Interviewer: What is the target?

Designer: OorD, a subunit of bacterial 2-oxoglutarate-acceptor oxidoreductase.

Interviewer: Its sequence is: MKSAVTKTKPESGESGGTGTARKPEKPRKRYRPFIIRAWCKNCGICAAFCPKQVYRRDDAGAHVEKPEECIGCRFCEMHCPDLAISVQEWDAAPGENVP

The starting 94-residue minibinder is: PRELILEFIRDVREVYEQAEERYRRIIRRLLIRVERAYNRVPESASLLEILDILHEILVRHRRRLTSPERRMYFTRVALELMRRARERAIRLQQ

Predicted complex (target, then binder):
């Protein structure tokens, strides 16, 4: 008898992976970078090295253009010389796409 | 407003206490710099001005590190310290 969940979730009460060999509950995290505009000095590193081309760069600096493509590698925040980027993280909603 | 720096100092002390020995000097020197800033910040400073001061301290401190390993360690620490400082500033505004 699996969880008799009405609509909250079928992810099963205590049977989440216990004795059931199903596609596991891979944690589904979403990510997006956030740029602190006042601290960005337009060095271009994040736009040049993002593996998913999340950024676009112009005269004013880097801009987040495709946040949905972010995979959370955090290269941009680790290599920004001005510490101007923060990669935000949250749990994906049920059924939400995860890159 | 100056409470923001005091909380930041407390966070830096926690990082120091938990740091591996090879990183403790880096954090101790940061602590000294932040404590000096606290003594110089006017009581009239806004939360945004304080965040900018803390940010500049972290950026300059990172820039002094020449080892890639130490830079990566410190960058992770600095990002978390600034995340907390920004959250506290928001709560103090409200």

Where do they meet?

Designer: The binder's third and fourth helices cover target I36, W39 and the helix and loop from E77 to L83. Every structure and outcome here comes from modelling, not measurement.

Interviewer: Changes are always to the binder. L48 has no steady contact, and M72 rests on target M78. Does L48Q with M72Y disrupt association?

Designer: No, predicted association improves, making this the working design. Q48 grazes target A38, Y72 stays on M78, and binder R76 gains a salt bridge to target E77 and packs against the like-charged R74. The bridge may help, but neither change can be credited alone.

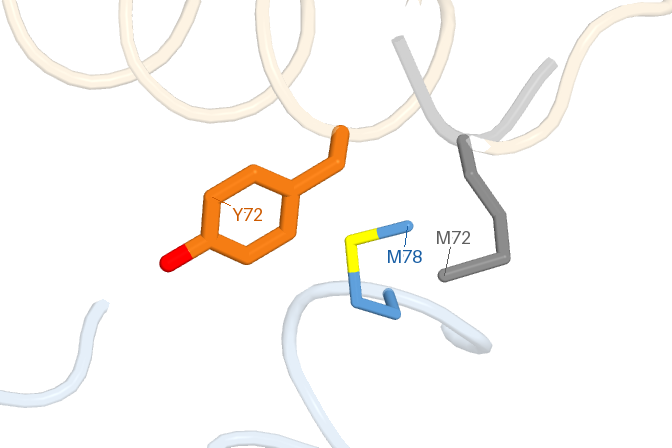
M72Y beside target M78, with the old side chain gray, the new orange and target residues blue. In every panel, a dashed line is a polar contact in that particular model; only those that persist from model to model count as bonds in the text.

Interviewer: Y72 lies on target M78. Does Y72R hurt or help?

Designer: It hurts predicted binding, so tyrosine stays. Arginine still reaches M78, but binder R76 loses its bridge and packing. A charged group probably suits this greasy neighbor less well.

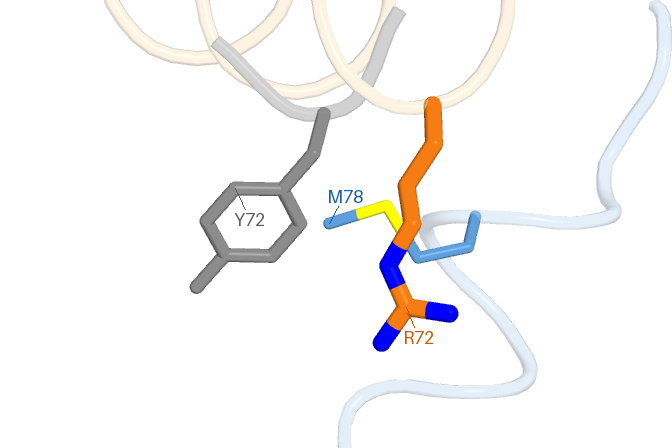
Y72R beside target M78.

Interviewer: Binder L58 and A78 both graze target L83. After L58F and A78E, does the binder attach better?

Designer: No, it is predicted to attach far less well, with no reliable placement. Added bulk or charge beside that leucine could be responsible.

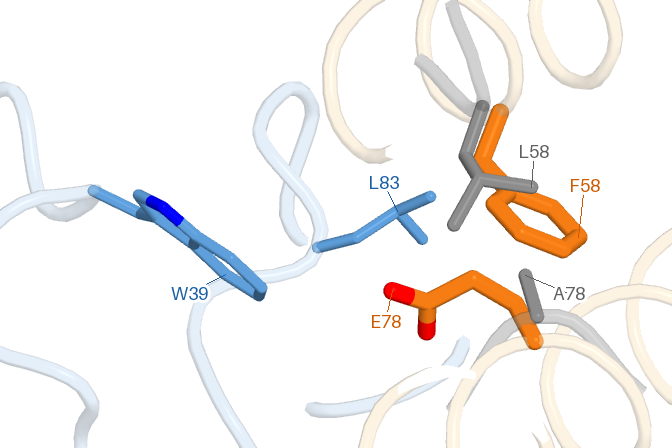
A78E and L58F with target W39 and L83.

Interviewer: L51 brushes target W39, H55 packs against it and hydrogen-bonds to target D82's backbone, and R63 has no steady contact. Are L51V, H55L and R63L likely to reinforce the interaction?

Designer: No, they likely undermine it severely, and the model finds no convincing arrangement. Leucine cannot make histidine's hydrogen bond, though the other changes may contribute.

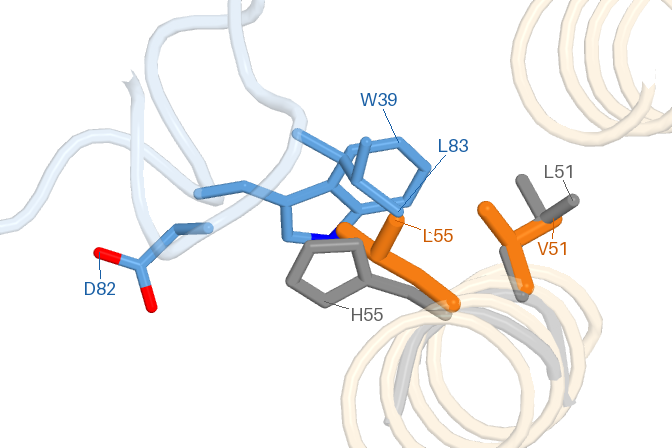
H55L and L51V on the earlier pose, with target W39, D82 and L83.

Interviewer: P68 has no lasting contact. Should P68Y count as a gain of binding?

Designer: Yes, a predicted gain, and it joins the working design. The tyrosine reaches target M78, probably covering hydrophobic surface that proline could not.

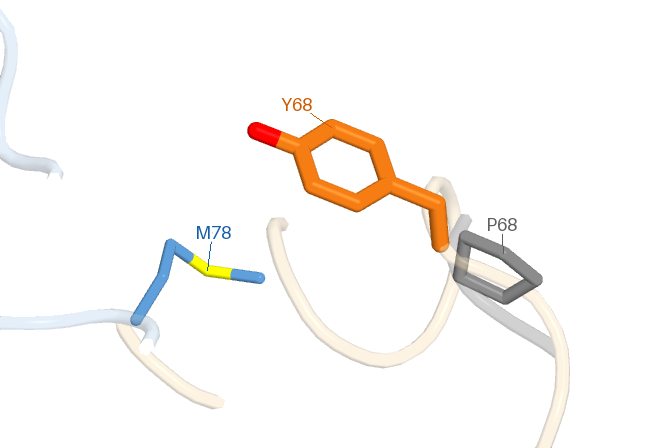
P68Y beside target M78.

Interviewer: Binder L79 packs against target E77 and L83. Does L79N disrupt association?

Designer: Yes, badly in the prediction, so leucine stays. Asparagine touches E77 but not L83, and binder R76's salt bridge disappears. In this setting, nothing seems to repay those losses.

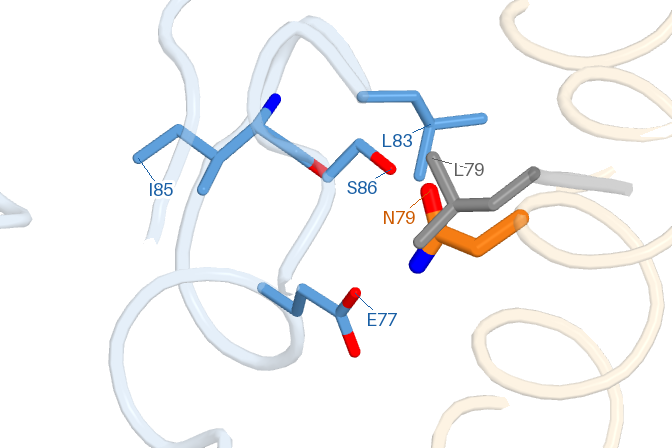
L79N with target E77, L83, I85 and S86.

Interviewer: R62 hydrogen-bonds to the backbone of target E77, M78 and C80 and leans on L83, which binder L58 and A78 graze. Do L58V, R62A and A78Q hurt or help?

Designer: They hurt predicted binding greatly, leaving no trustworthy complex. Arginine suits the free backbone carbonyls at a helix end, so its removal is a plausible cause, though not an isolated one.

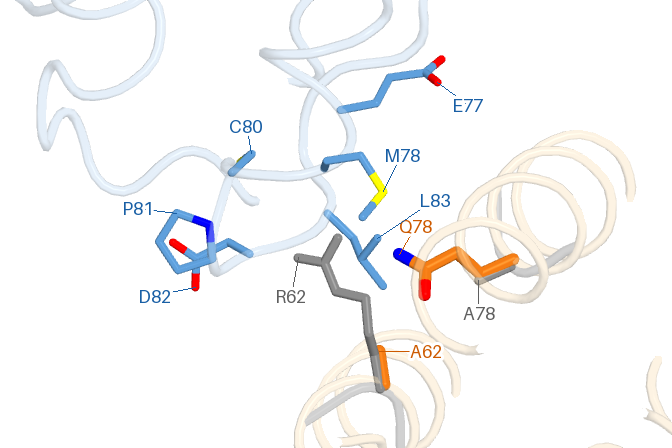
R62A and A78Q on the earlier pose, with target E77, M78, C80 and L83.

Interviewer: R62 has those same contacts, and Y68 lies on target M78. Is attachment better after R62Y and Y68Q?

Designer: No, it is expected to be far poorer, and the binder's position becomes uncertain. Losing the arginine's bonds, the aromatic cover or both could explain it.

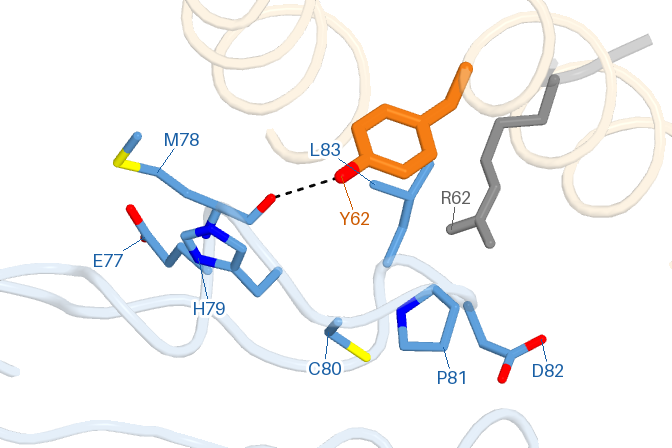
R62Y with target E77 through L83.

Interviewer: Q48 now skims target W39, and Y72 sits on M78. Are Q48T and Y72H likely to reinforce the interaction?

Designer: No, they likely undermine it. Neither new residue holds a contact. Binder R76 settles on target M78, but Y68 leaves it, and R62 loses its bonds to target E77 and C80. Histidine may be too short and polar here.

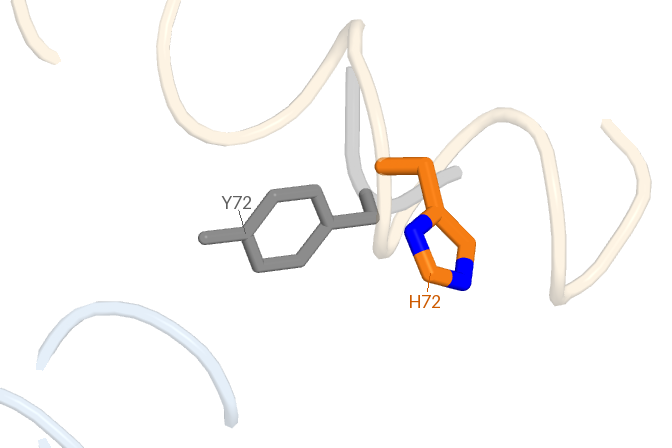
Y72H, with the old binder on the new pose and no target residue close enough to draw.

Interviewer: Y72 touches target M78, T75 touches E77 and M78, and binder L79 touches E77 and L83. Do Y72M, T75S and L79N amount to a gain of binding?

Designer: Yes, binding is predicted to rise, and this becomes the working design. M72 packs on target M78 and H79, while S75 and N79 hydrogen-bond to the backbone of target M78 and E77, respectively. Binder Y68 trades M78 for a hydrogen bond to target H79, and binder A78 packs on L83, although R62 gives up its bonds to E77 and C80. L79N alone was costly, so its neighbors may let it seat differently.

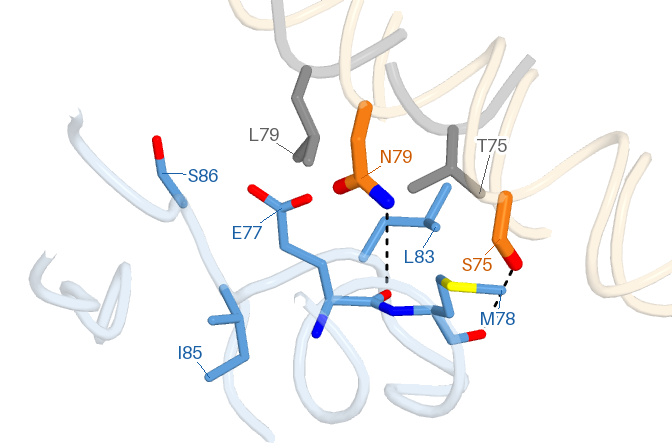
L79N and T75S with target E77, M78, L83, I85 and S86.

Interviewer: H55 rests on target W39 and bonds to D82's backbone. Does H55R disrupt association?

Designer: No, predicted association is about the same, so histidine stays. Arginine keeps those contacts and adds a bond to W39's backbone and a salt bridge to target D82. Repulsion from nearby target K41 may offset them. Binder L58 also gains packing on target L83, while R62 shifts from L83 to P81.

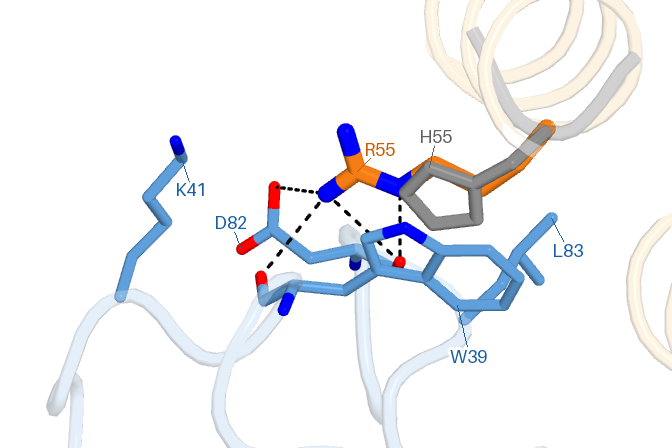
H55R with target W39, K41, D82 and L83.

Interviewer: Take H55 again, plus E56 and R71, which lack steady contacts. Do H55R, E56D and R71M hurt or help?

Designer: Neither, by prediction, and none is kept. R55 behaves as before, and D56 and M71 stay clear of the target. Binder R62 loses its contacts with target M78 and L83 at no evident cost, perhaps because others compensate.

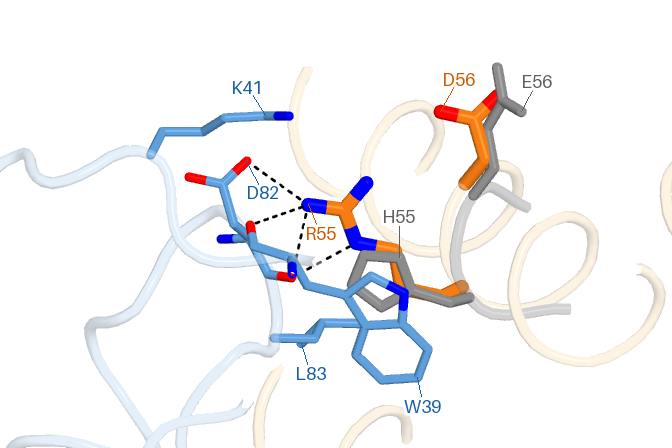
H55R and E56D with target W39, K41, D82 and L83.

Interviewer: D52 hydrogen-bonds to target W39, where H55 also packs. Does the binder attach better after D52N and H55R?

Designer: No, the modelled attachment is about as before. Asparagine preserves the bond, and R55 again bridges to target D82 while approaching K41, seemingly an even trade.

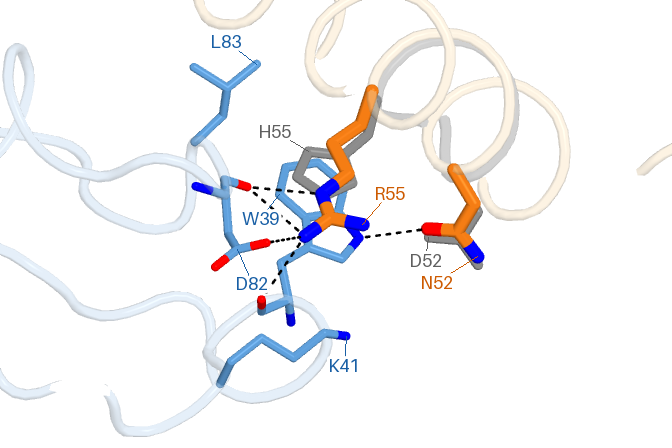
H55R and D52N with target W39, K41, D82 and L83.

Interviewer: Neither Q18, on the first helix, nor R71 holds a target contact. Are Q18R and R71M likely to reinforce the interaction?

Designer: No, they likely leave it as is, presumably because both remain outside the interface. Binder R62 slips off target L83 with little effect.

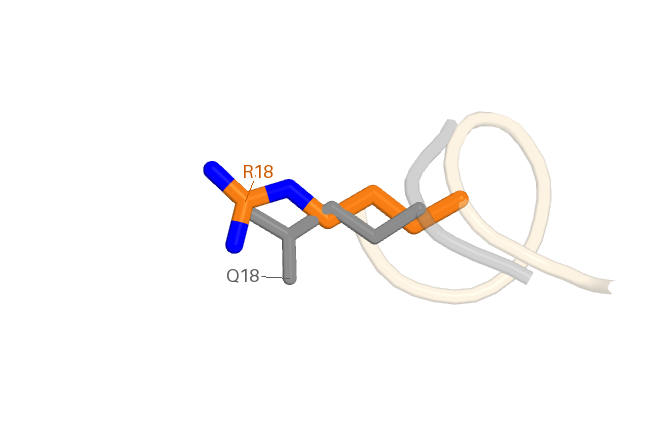
Q18R, with no target residue close enough to draw.

Interviewer: Binder M82 packs against target W39. Is M82H a gain-of-binding change?

Designer: No, it brings a large predicted loss, with no dependable docking. Flexible, nonpolar methionine probably fits the tryptophan ring in a way that rigid, polar histidine cannot.

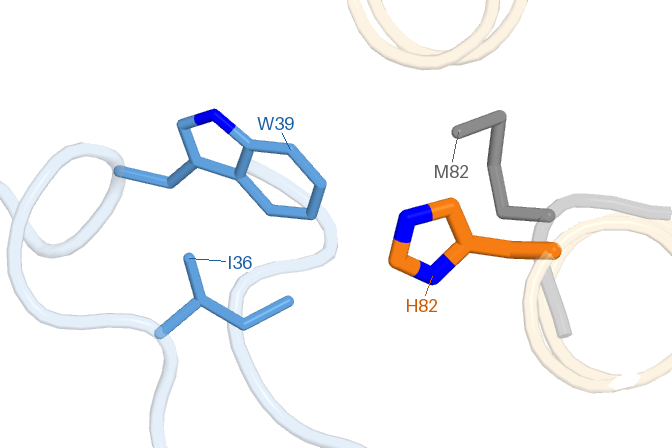
M82H with target I36 and W39.

Interviewer: V59 packs on target D82 and L83, and S75 touches M78 and bonds to its backbone. Do V59L and S75Y disrupt association?

Designer: Yes, severely in the model, which cannot place the binder with confidence. Both side chains grow, so crowding is a likely cause.

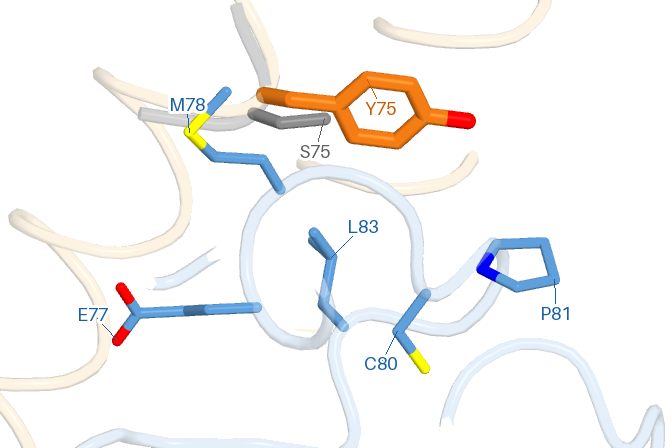
S75Y with target E77, M78, C80, P81 and L83.

Interviewer: D52 has its hydrogen bond to target W39. Does D52N alone hurt or help?

Designer: Neither, in the prediction, so aspartate stays. The bond survives, suggesting the negative charge is dispensable.

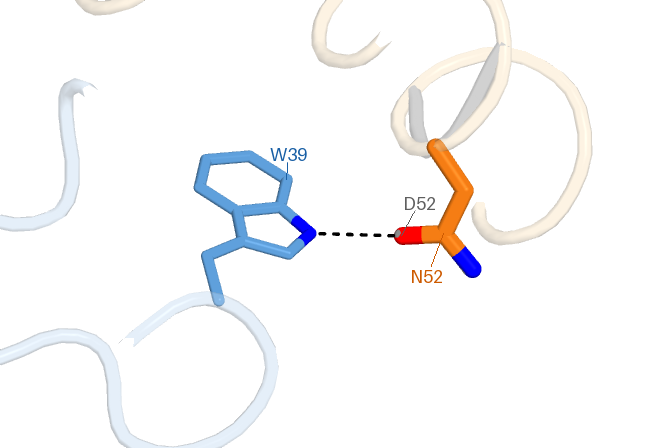
D52N beside target W39, with the old binder on the new pose.

Interviewer: V59 lies against target D82 and L83, while R62 bonds to M78's backbone and touches L83. Is attachment better after V59T and R62E?

Designer: No, it is predicted to be far weaker, and no credible complex emerges. Glutamate would face backbone carbonyls with nothing to donate, and threonine adds polarity beside a leucine. Either could matter.

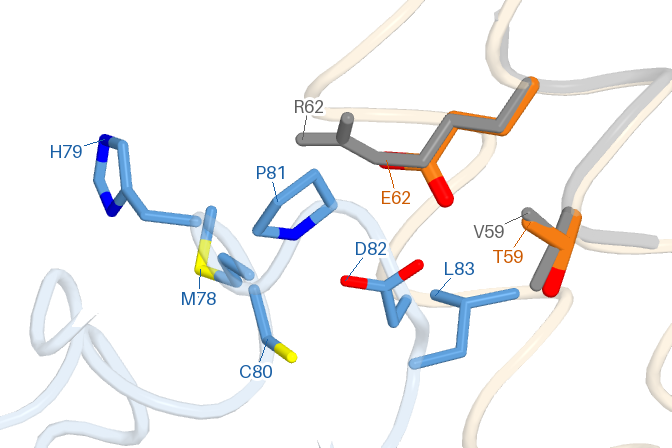
R62E and V59T on the earlier pose, with target M78 through L83.

Interviewer: Which design is best overall?

Designer: The one from the Y72M, T75S and L79N step, predicted to bind far better than the start. It carries L48Q, P68Y, T75S and L79N, with methionine restored at 72.

Its sequence is: PRELILEFIRDVREVYEQAEERYRRIIRRLLIRVERAYNRVPESASLQEILDILHEILVRHRRRLTSYERRMYFSRVANELMRRARERAIRLQQ

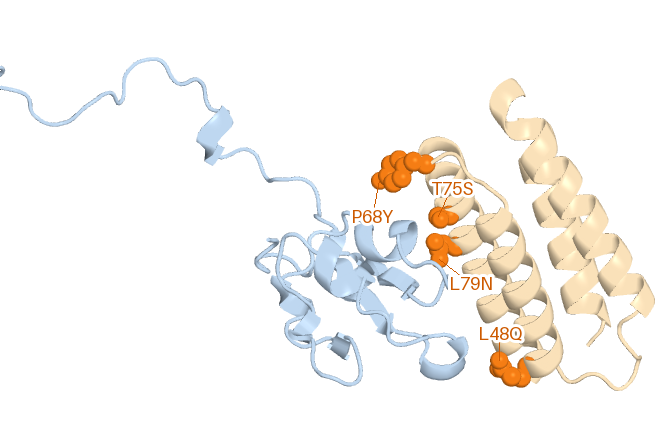
The final complex, target pale blue and binder pale orange, with side chains that differ from the start as orange spheres.

Interviewer: What does this target want from a binder?

Designer: The predictions favor nonpolar cover combined with hydrogen bonds to exposed backbone. Around target W39, that means methionine at binder 82, aspartate or asparagine at 52, and histidine or arginine at 55, which also bonds to target D82. Binder R86 touches target I36, W39 and S86, though it is never varied.

Against target M78 and H79, they favor tyrosine at binder 68 and methionine or tyrosine at 72. Backbone bonds come from binder R62, S75 and N79, with that asparagine favored only alongside M72 and S75. Small, nonpolar binder V59 and A78 flank target L83.

They disfavor arginine at binder 72 and histidine at 82. Replacing R62, putting leucine at 55, or adding bulk or polarity near target L83 also looks risky, though that evidence comes mostly from combined changes.